# Editing an antibody Fv against ribosomal protein bS16

The target is small ribosomal subunit protein bS16 from unclassified candidate division Zixibacteria.

Target sequence (residues named without a prefix): MSVKLRLHRMGSKRRPFYRIVATDSRNRRDGRFIEVVGQYHPISKPPVFDVNQERVFYWLKTGSQPSQTVSSLLKQTGVWNKWLKLKKGESVSEMEVKKEVRQTSRKKSKKKQAKPEQATEAKA

Starting Fv (heavy chain H: and light chain L:, each numbered sequentially): VH: QVQLVQSGAEVKKPGASVKVSCKAFGYTFPFYFIHWVRQAPGQGLEWVGWIDAYNGRTRYAQKFQGRVTMTRDTSISTAYMELSRLRSDDTAVYYCARDRDQSEDALASWGQGTMVTVSS VL: DIQMTQSPSSVSASVGDRVTIACQASQYIDDKLNWYQQRPGKAPQLLIYKASSLESGVPSRFSGSGSGTDFTLTINSLQPEDFATYYCQQGYDDIFTFGGGTKLEIK

The predicted pose of the binder on its target:
Amino acid sequence: MSVKLRLHRMGSKRRPFYRIVATDSRNRRDGRFIEVVGQYHPISKPPVFDVNQERVFYWLKTGSQPSQTVSSLLKQTGVWNKWLKLKKGESVSEMEVKKEVRQTSRKKSKKKQAKPEQATEAKA
Amino acid sequence: QVQLVQSGAEVKKPGASVKVSCKAFGYTFPFYFIHWVRQAPGQGLEWVGWIDAYNGRTRYAQKFQGRVTMTRDTSISTAYMELSRLRSDDTAVYYCARDRDQSEDALASWGQGTMVTVSS
Amino acid sequence: DIQMTQSPSSVSASVGDRVTIACQASQYIDDKLNWYQQRPGKAPQLLIYKASSLESGVPSRFSGSGSGTDFTLTINSLQPEDFATYYCQQGYDDIFTFGGGTKLEIK
Repeated sequence: MSVKLRLHRMGSKRRPFYRIVATDSRNRRDGRFIEVVGQYHPISKPPVFDVNQERVFYWLKTGSQPSQTVSSLLKQTGVWNKWLKLKKGESVSEMEVKKEVRQTSRKKSKKKQAKPEQATEAKA
Repeated sequence: QVQLVQSGAEVKKPGASVKVSCKAFGYTFPFYFIHWVRQAPGQGLEWVGWIDAYNGRTRYAQKFQGRVTMTRDTSISTAYMELSRLRSDDTAVYYCARDRDQSEDALASWGQGTMVTVSS
Repeated sequence: DIQMTQSPSSVSASVGDRVTIACQASQYIDDKLNWYQQRPGKAPQLLIYKASSLESGVPSRFSGSGSGTDFTLTINSLQPEDFATYYCQQGYDDIFTFGGGTKLEIK
């Protein structure tokens, strides 16, 4: 079974946000949804990415692949580094994670190309 | 399994307040909305309001504005609804419900209901 | 507030019948219309969301259609366990409203 961690768009037309979802990769858009493991509020000030670390680590341990955007957000918050330490069997009890991530470009950037991938760094 | 477990039945006199609790199991509580819906005996469903469990923001139906307060405690995965200045027509079963995983406009999981009886 | 008008208020039908319940919104709500079933003494259960999408675990004899202001719930091949009250609910606004309900009596 190949499980993906991806963003799923939520919210009313006024206040869009995302849930981070675990899905079975064999099922596309109408595919089998497994659970919600986080939320992402890109238009909050500051933007917020927050996950249930236990559930994210569970899926990562099973070999799940985060989408490019989820991977970037996990790295910006320090959750990914905490996972790498945990995977080595190191203590993570004193490792801090943050929820603030850097603001992404407005939606227009998806038409441009040279997407700078600046979603890799959040400024608190 | 998602489960919402509500506090027990309440009997109150007019003018009192009631606070109903809704404890959540089987999901990450802060990532969803909790709605409250009531049903008077023999009547239809009436939406009371919602709370965003993450940040505590609320929205209430107009008729309850000023009498209802919704709160939550994320450390125990519990939402609360308090209704003040009770009157006999507040007698109803009060349900909590959680929004769907992939849309916030539908109520996918429901508590068992709490009967609140207001009588003199 | 967006008012939701259900019709009929009650309906009697036999096992095996096809039943249709209507719901009308007082203004445009896109496909943000949900249907619930409530059996006597029980909490409501979501049947259909986004006008026509079947919730997991709901029998395929239930279906929904419509958009904008006019919506229908259809039950094909009515079963004894379908004796219940059905509610529509709009989720277009951040203030929800329910229809008045339709009581389905088997017989």

All structures and binding effects are computed rather than measured, reflecting how a structure prediction model judges the interface.

## 1. What does H:F31V/H:E104F do?

H:F31 lies against V36 through Q39 and D50 through N52, with a backbone hydrogen bond to R19, while H:E104 rests on M10. The mutant is predicted to weaken binding sharply, and it cannot be placed reliably on the target. Valine may be too small for the patch the ring covers, though either edit could be responsible.

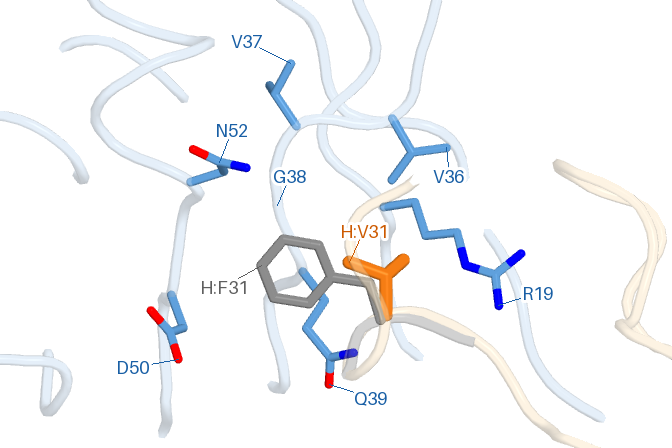
H:F31V laid onto the parent pose near R19, V36 to Q39 and D50, with the old side chain gray, the new one orange and target residues blue. In every panel, a dashed line is a polar contact in that particular model; the text goes by what most predictions agree on, which may be fewer bonds.

## 2. How does H:Q102H/H:S103Q fare?

H:Q102 contacts the target's H8 and F33 and makes a backbone hydrogen bond to H8, while H:S103 grazes M10. These edits are predicted to diminish binding. The new residues keep the same contacts and H:F33 gains one with F17, so the contacts do not explain the decline.

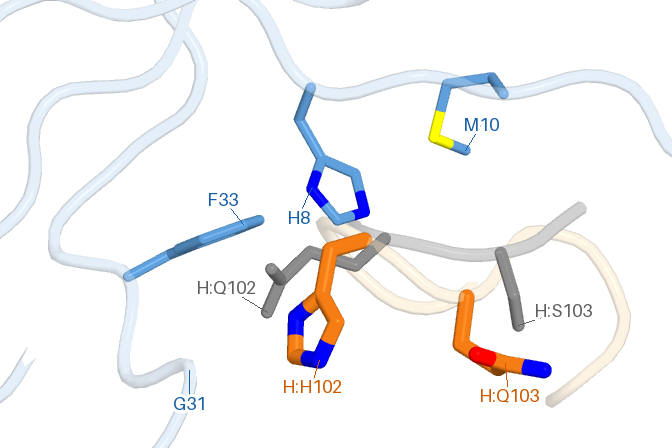
H:Q102H/H:S103Q beside target residues H8, M10, G31 and F33.

## 3. What follows from H:R100N?

H:R100 makes a backbone hydrogen bond to R19. The edit is predicted to strengthen binding, and this mutant becomes the parent sequence, the base for further edits. Asparagine keeps the bond, so the benefit may come from removing a positive charge near the positively charged R19.

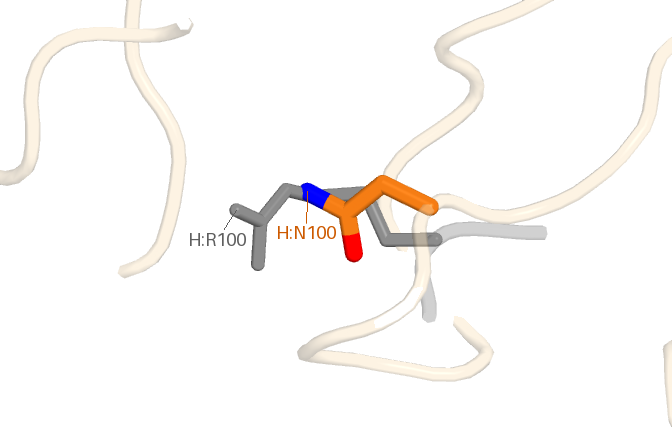
H:R100N, with no target residue near enough to draw.

## 4. What happens with H:F31I/H:Y54Q?

H:F31 covers V37 through Q39, D50 and V51, and its backbone bonds to R19. H:Y54 lies against Q39, V48 and D50, hydrogen bonding to D50. The pair is predicted to be very damaging, and no dependable pose emerges. Losing two broad rings from the target's strands is a plausible cause.

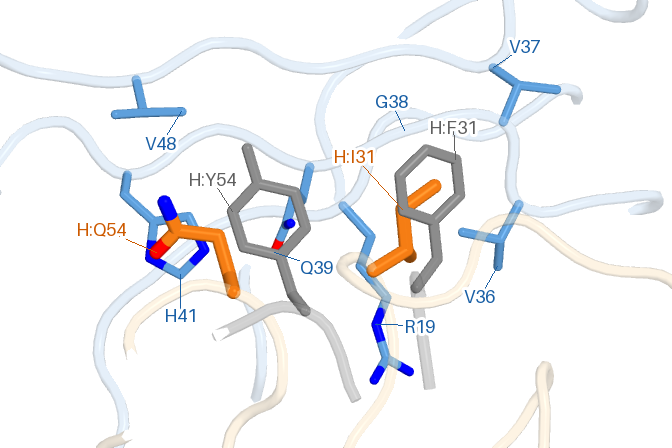
H:F31I/H:Y54Q near R19, V36 to Q39, H41 and V48.

## 5. How does H:Y32L/H:F33M affect the interface?

H:Y32 sits against R19 and V36, and H:F33 against F17. Together the edits are predicted to boost binding, and both enter the parent sequence. H:L32 keeps the tyrosine's contacts, while H:M33 only brushes R15 and R19.

The pose shifts: H:F31 gains a backbone hydrogen bond to Q39, H:W50 meets R15, H:Y54 reaches H41, and H:Q102 loses its bond to H8. The slimmer side chains may let neighboring residues settle more snugly.

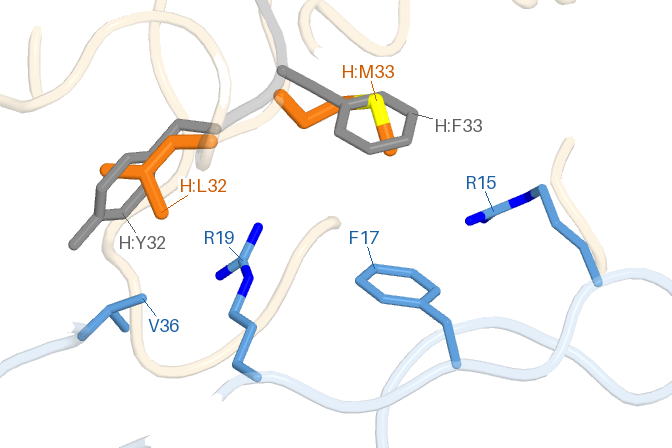
H:Y32L/H:F33M among R15, F17, R19 and V36.

## 6. What comes of H:F31N/H:Y54H?

H:F31 now spans V37 through Q39 and D50 through N52, while H:Y54 touches Q39, H41, V48 and D50. This mutant is predicted to diminish binding greatly and has no trustworthy pose. The smaller, more polar replacements probably cover this surface poorly.

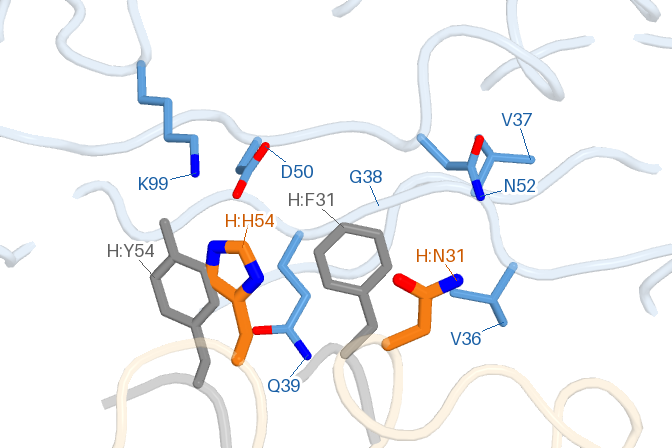
H:F31N/H:Y54H beside V36 to Q39, D50 and N52.

## 7. What does H:Y54I do alone?

H:Y54 hydrogen bonds to D50 and also leans on Q39, H41 and V48. The single edit is predicted to be severely damaging, leaving the Fv's placement uncertain. Isoleucine cannot make that side-chain bond, and its branching next to the backbone may fit poorly in this parent sequence.

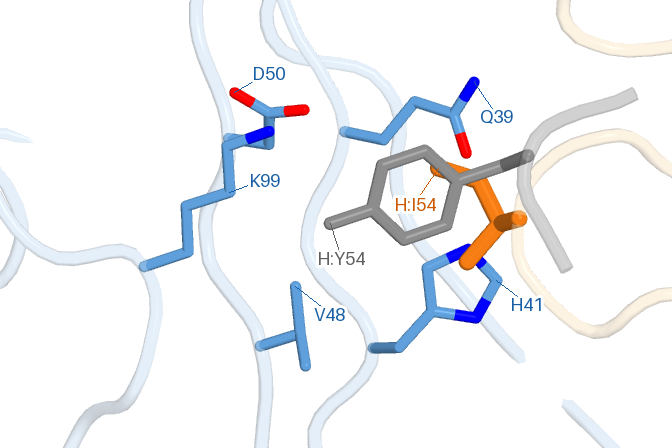
H:Y54I near Q39, H41, V48 and D50.

## 8. How does the design respond to H:W50Q/H:D99W?

H:W50 rests against R15, and H:D99 forms a salt bridge with R19. The edits are predicted to weaken binding drastically, and no pose is reliable enough to read contacts from. Trading a charge partner for a bulky ring is a likely cost, though removing H:W50 may also matter.

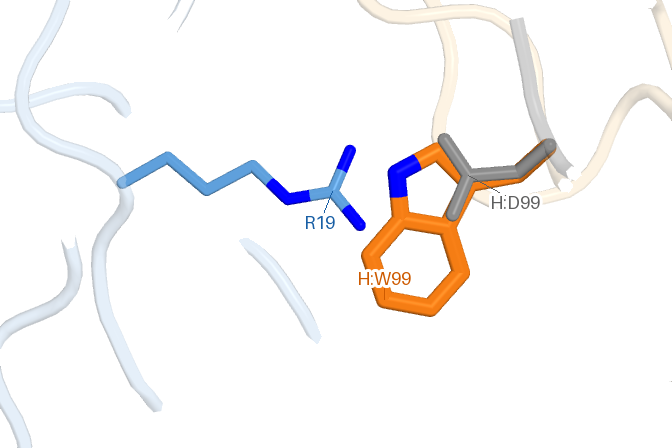
H:D99W laid onto the parent pose beside R19.

## 9. What is the effect of H:F31T/H:Y54N?

Both original rings contact Q39 and D50, with H:F31 extending to V37 and N52, and H:Y54 to H41 and V48. Replacing them is predicted to be highly damaging, and the complex has no convincing arrangement. Short polar side chains can hydrogen bond, but probably lack the surface area to fill this site.

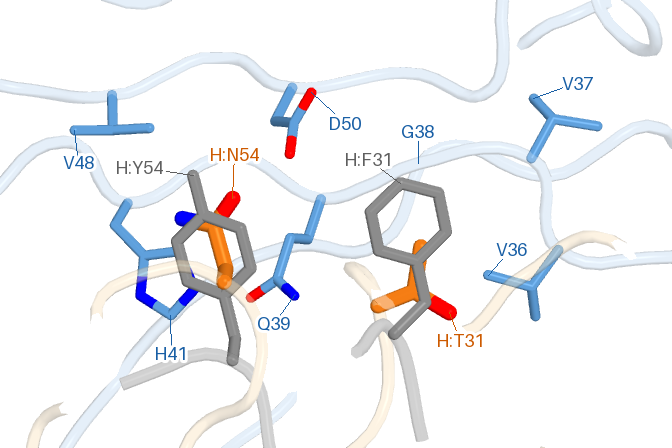
H:F31T/H:Y54N near V36 to Q39, H41, V48 and D50.

## 10. Where does H:M33E/H:R57Y lead?

H:M33 lightly touches R15 and R19, and H:R57 lies against R15. The mutant is predicted to diminish binding steeply. Glutamate might seem suited to the nearby arginines, but without a dependable pose the cause is unclear. One possibility is that its charge becomes buried without a well-placed partner.

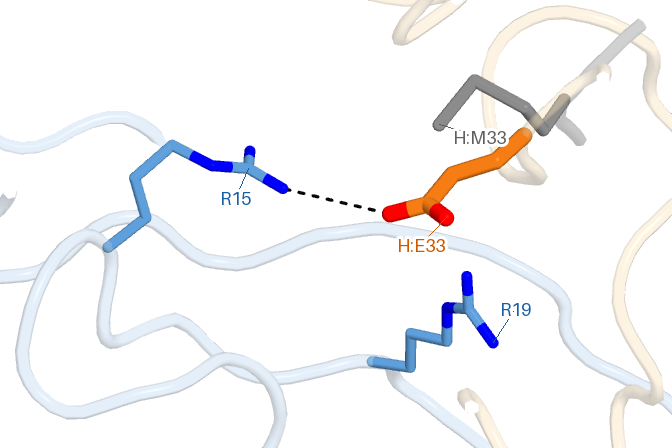
H:M33E with R15 and R19.

## 11. What changes with H:P30R/H:R57E?

H:P30 grazes Q39, while H:R57 contacts R15. The combination is predicted to be advantageous and becomes the parent sequence. H:R30 forms a salt bridge with D50 and a hydrogen bond to the V51 backbone, whereas H:E57 has no lasting target contact.

In the shifted pose, H:T28 meets N52, H:F31 meets V36 and H:Q102 regains its bond to H8. H:W50 leaves R15, and H:Y54 leaves H41 and V48. The new charge pair plausibly helps, although neither edit is tested alone.

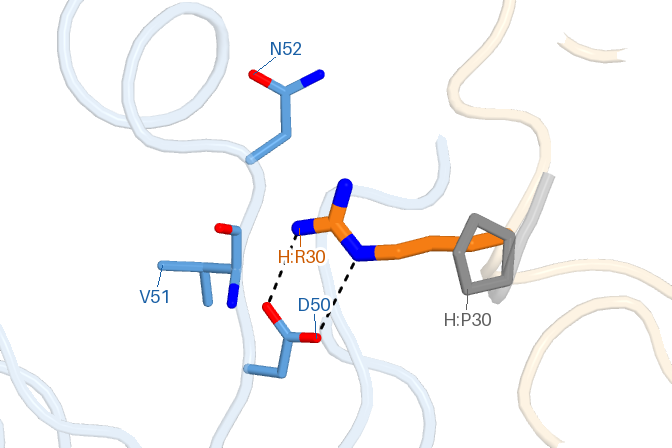
H:P30R beside D50, V51 and N52.

## 12. How does H:R30Y/L:S56Y compare?

H:R30 engages D50 and V51, and L:S56 sits against R32 and hydrogen bonds to it. This pair is predicted to weaken binding. H:Y30 only skims Q39 and D50, and L:Y56 skims R32. The pose moves, restoring contacts with R15, H41 and V48 but costing H:T28 and H:F31 some of theirs. The tyrosines seem unable to replace the lost polar interactions.

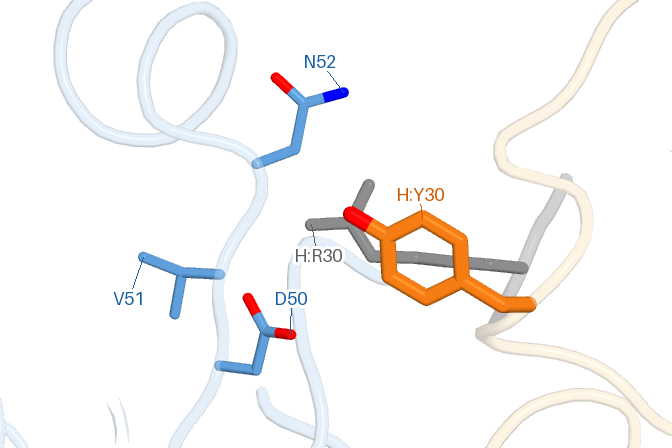
H:R30Y beside D50, V51 and N52.

## 13. What results from H:Y54L/H:Q102I?

H:Y54 contacts Q39 and hydrogen bonds to D50. H:Q102 bonds to H8 and the G31 backbone, and touches the target's F33 and T120. The mutant is predicted to be tolerated, and the parent sequence stays unchanged.

H:L54 makes only glancing contacts, while H:I102 keeps F33 and the backbone bond to H8. As the pose shifts, H:F31 loses its bond to R19, but H:E57 gains a salt bridge with R15 that may offset the losses.

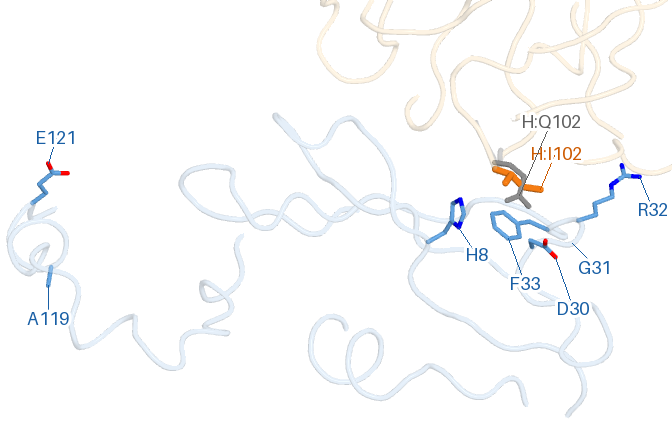
H:Q102I near target residues H8, G31, R32 and F33.

## 14. What does H:D99N/H:S103M bring?

H:D99 pairs with the charge of R19, and H:S103 brushes M10. The edits are predicted to be damaging. H:N99 scarcely reaches R19, and H:M103 only grazes M10 and R19. In the altered pose H:Y54 gains H41, but H:F31 and H:L32 lose their hold on R19. Neutralizing the aspartate probably loosens this region, though methionine may contribute.

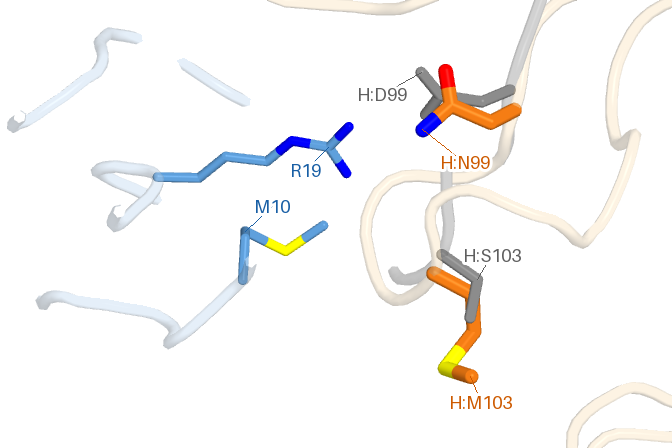
H:D99N/H:S103M with M10 and R19.

## 15. How does H:L32E/H:Q102W behave?

H:L32 rests on R19, while H:Q102 meets the target's H8, G31, F33 and T120. This mutant is predicted to weaken binding greatly. H:E32 lies against V36, and H:W102 against G31, R32 and F33.

The Fv shifts and L:E55 gains a salt bridge with R32, but H:D99 loses its bridge to R19 and H:E104 leaves M10 and F17. Tryptophan's bulk, the added charge or both may displace the heavy chain's third loop.

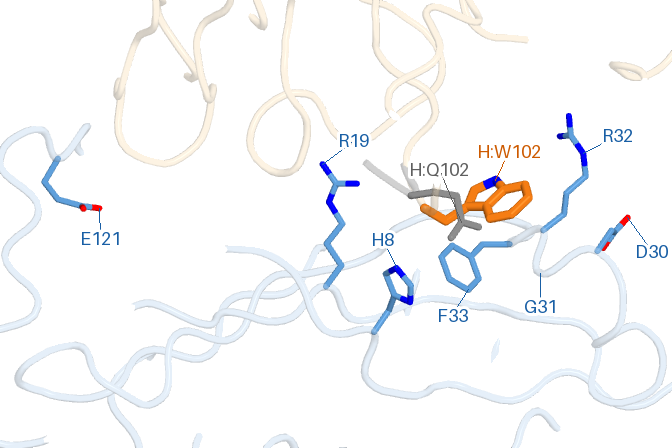
H:Q102W near target residues H8, R19, G31, R32 and F33.

## 16. What about H:N100Y/H:D101N?

H:N100 now only brushes E121. H:D101 makes a backbone hydrogen bond to R19 and touches the target's F33 and V36. The edits are predicted to leave binding about the same and are not carried forward.

H:N101 keeps the aspartate's contacts, suggesting that they need no charge. H:Y100 gains a backbone bond to R19, perhaps balancing a shift that separates H:F31 from R19 and V36.

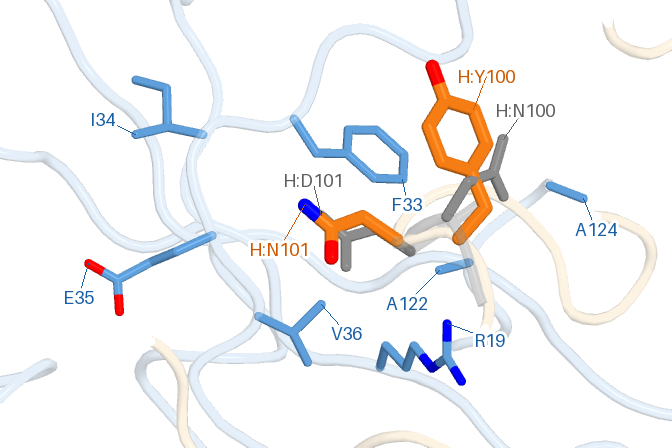
H:N100Y/H:D101N near target residues R19, F33, V36 and A124.

## Which design ranks highest?

Mutant 11 does, carrying H:P30R/H:Y32L/H:F33M/H:R57E/H:R100N. Together these edits are predicted to strengthen binding greatly over the start, and the interface is modelled with confidence.

Its sequence: VH: QVQLVQSGAEVKKPGASVKVSCKAFGYTFRFLMIHWVRQAPGQGLEWVGWIDAYNGETRYAQKFQGRVTMTRDTSISTAYMELSRLRSDDTAVYYCARDNDQSEDALASWGQGTMVTVSS VL: DIQMTQSPSSVSASVGDRVTIACQASQYIDDKLNWYQQRPGKAPQLLIYKASSLESGVPSRFSGSGSGTDFTLTINSLQPEDFATYYCQQGYDDIFTFGGGTKLEIK

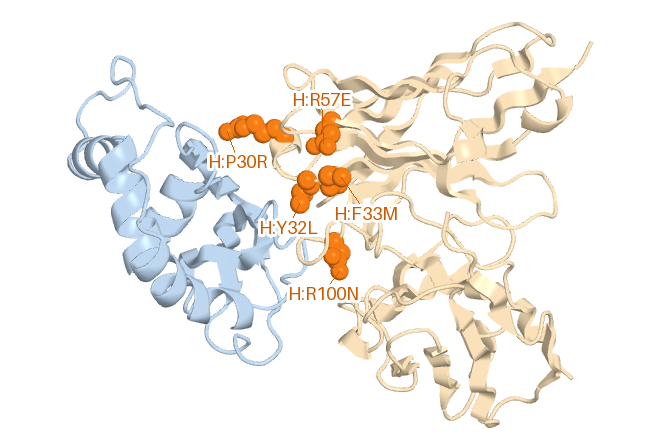
The whole complex, with the target pale blue, the binder pale orange and side chains that differ from the start as orange spheres.

## What does this target want from a binder?

Over V36 to Q39 and D50 to N52, the predictions favor a broad hydrophobic ring at H:F31, although it is never edited alone. Beside it, they favor H:R30 pairing with D50, supported by hydrogen bonds from H:T28 and H:Y54. Tyrosine is not indispensable at H:Y54: isoleucine fares badly, but leucine is tolerated alongside H:Q102I in a different parent sequence.

Around R19, the predictions favor a negative charge at H:D99, nonpolar side chains at H:L32 and H:M33, and a neutral residue such as H:N100 over arginine. H:D101 and H:Q102 bond through their backbones and accept some substitutions. H:E104 covers M10 and F17, and the small, polar L:S56 meets R32.

The predictions argue against shrinking H:F31 or removing the charge partners of R19 and D50. Glutamate in place of H:L32 or H:M33 and rings in place of H:Q102 also look unfavorable. All of these warnings come from paired edits, so each edit's share remains uncertain.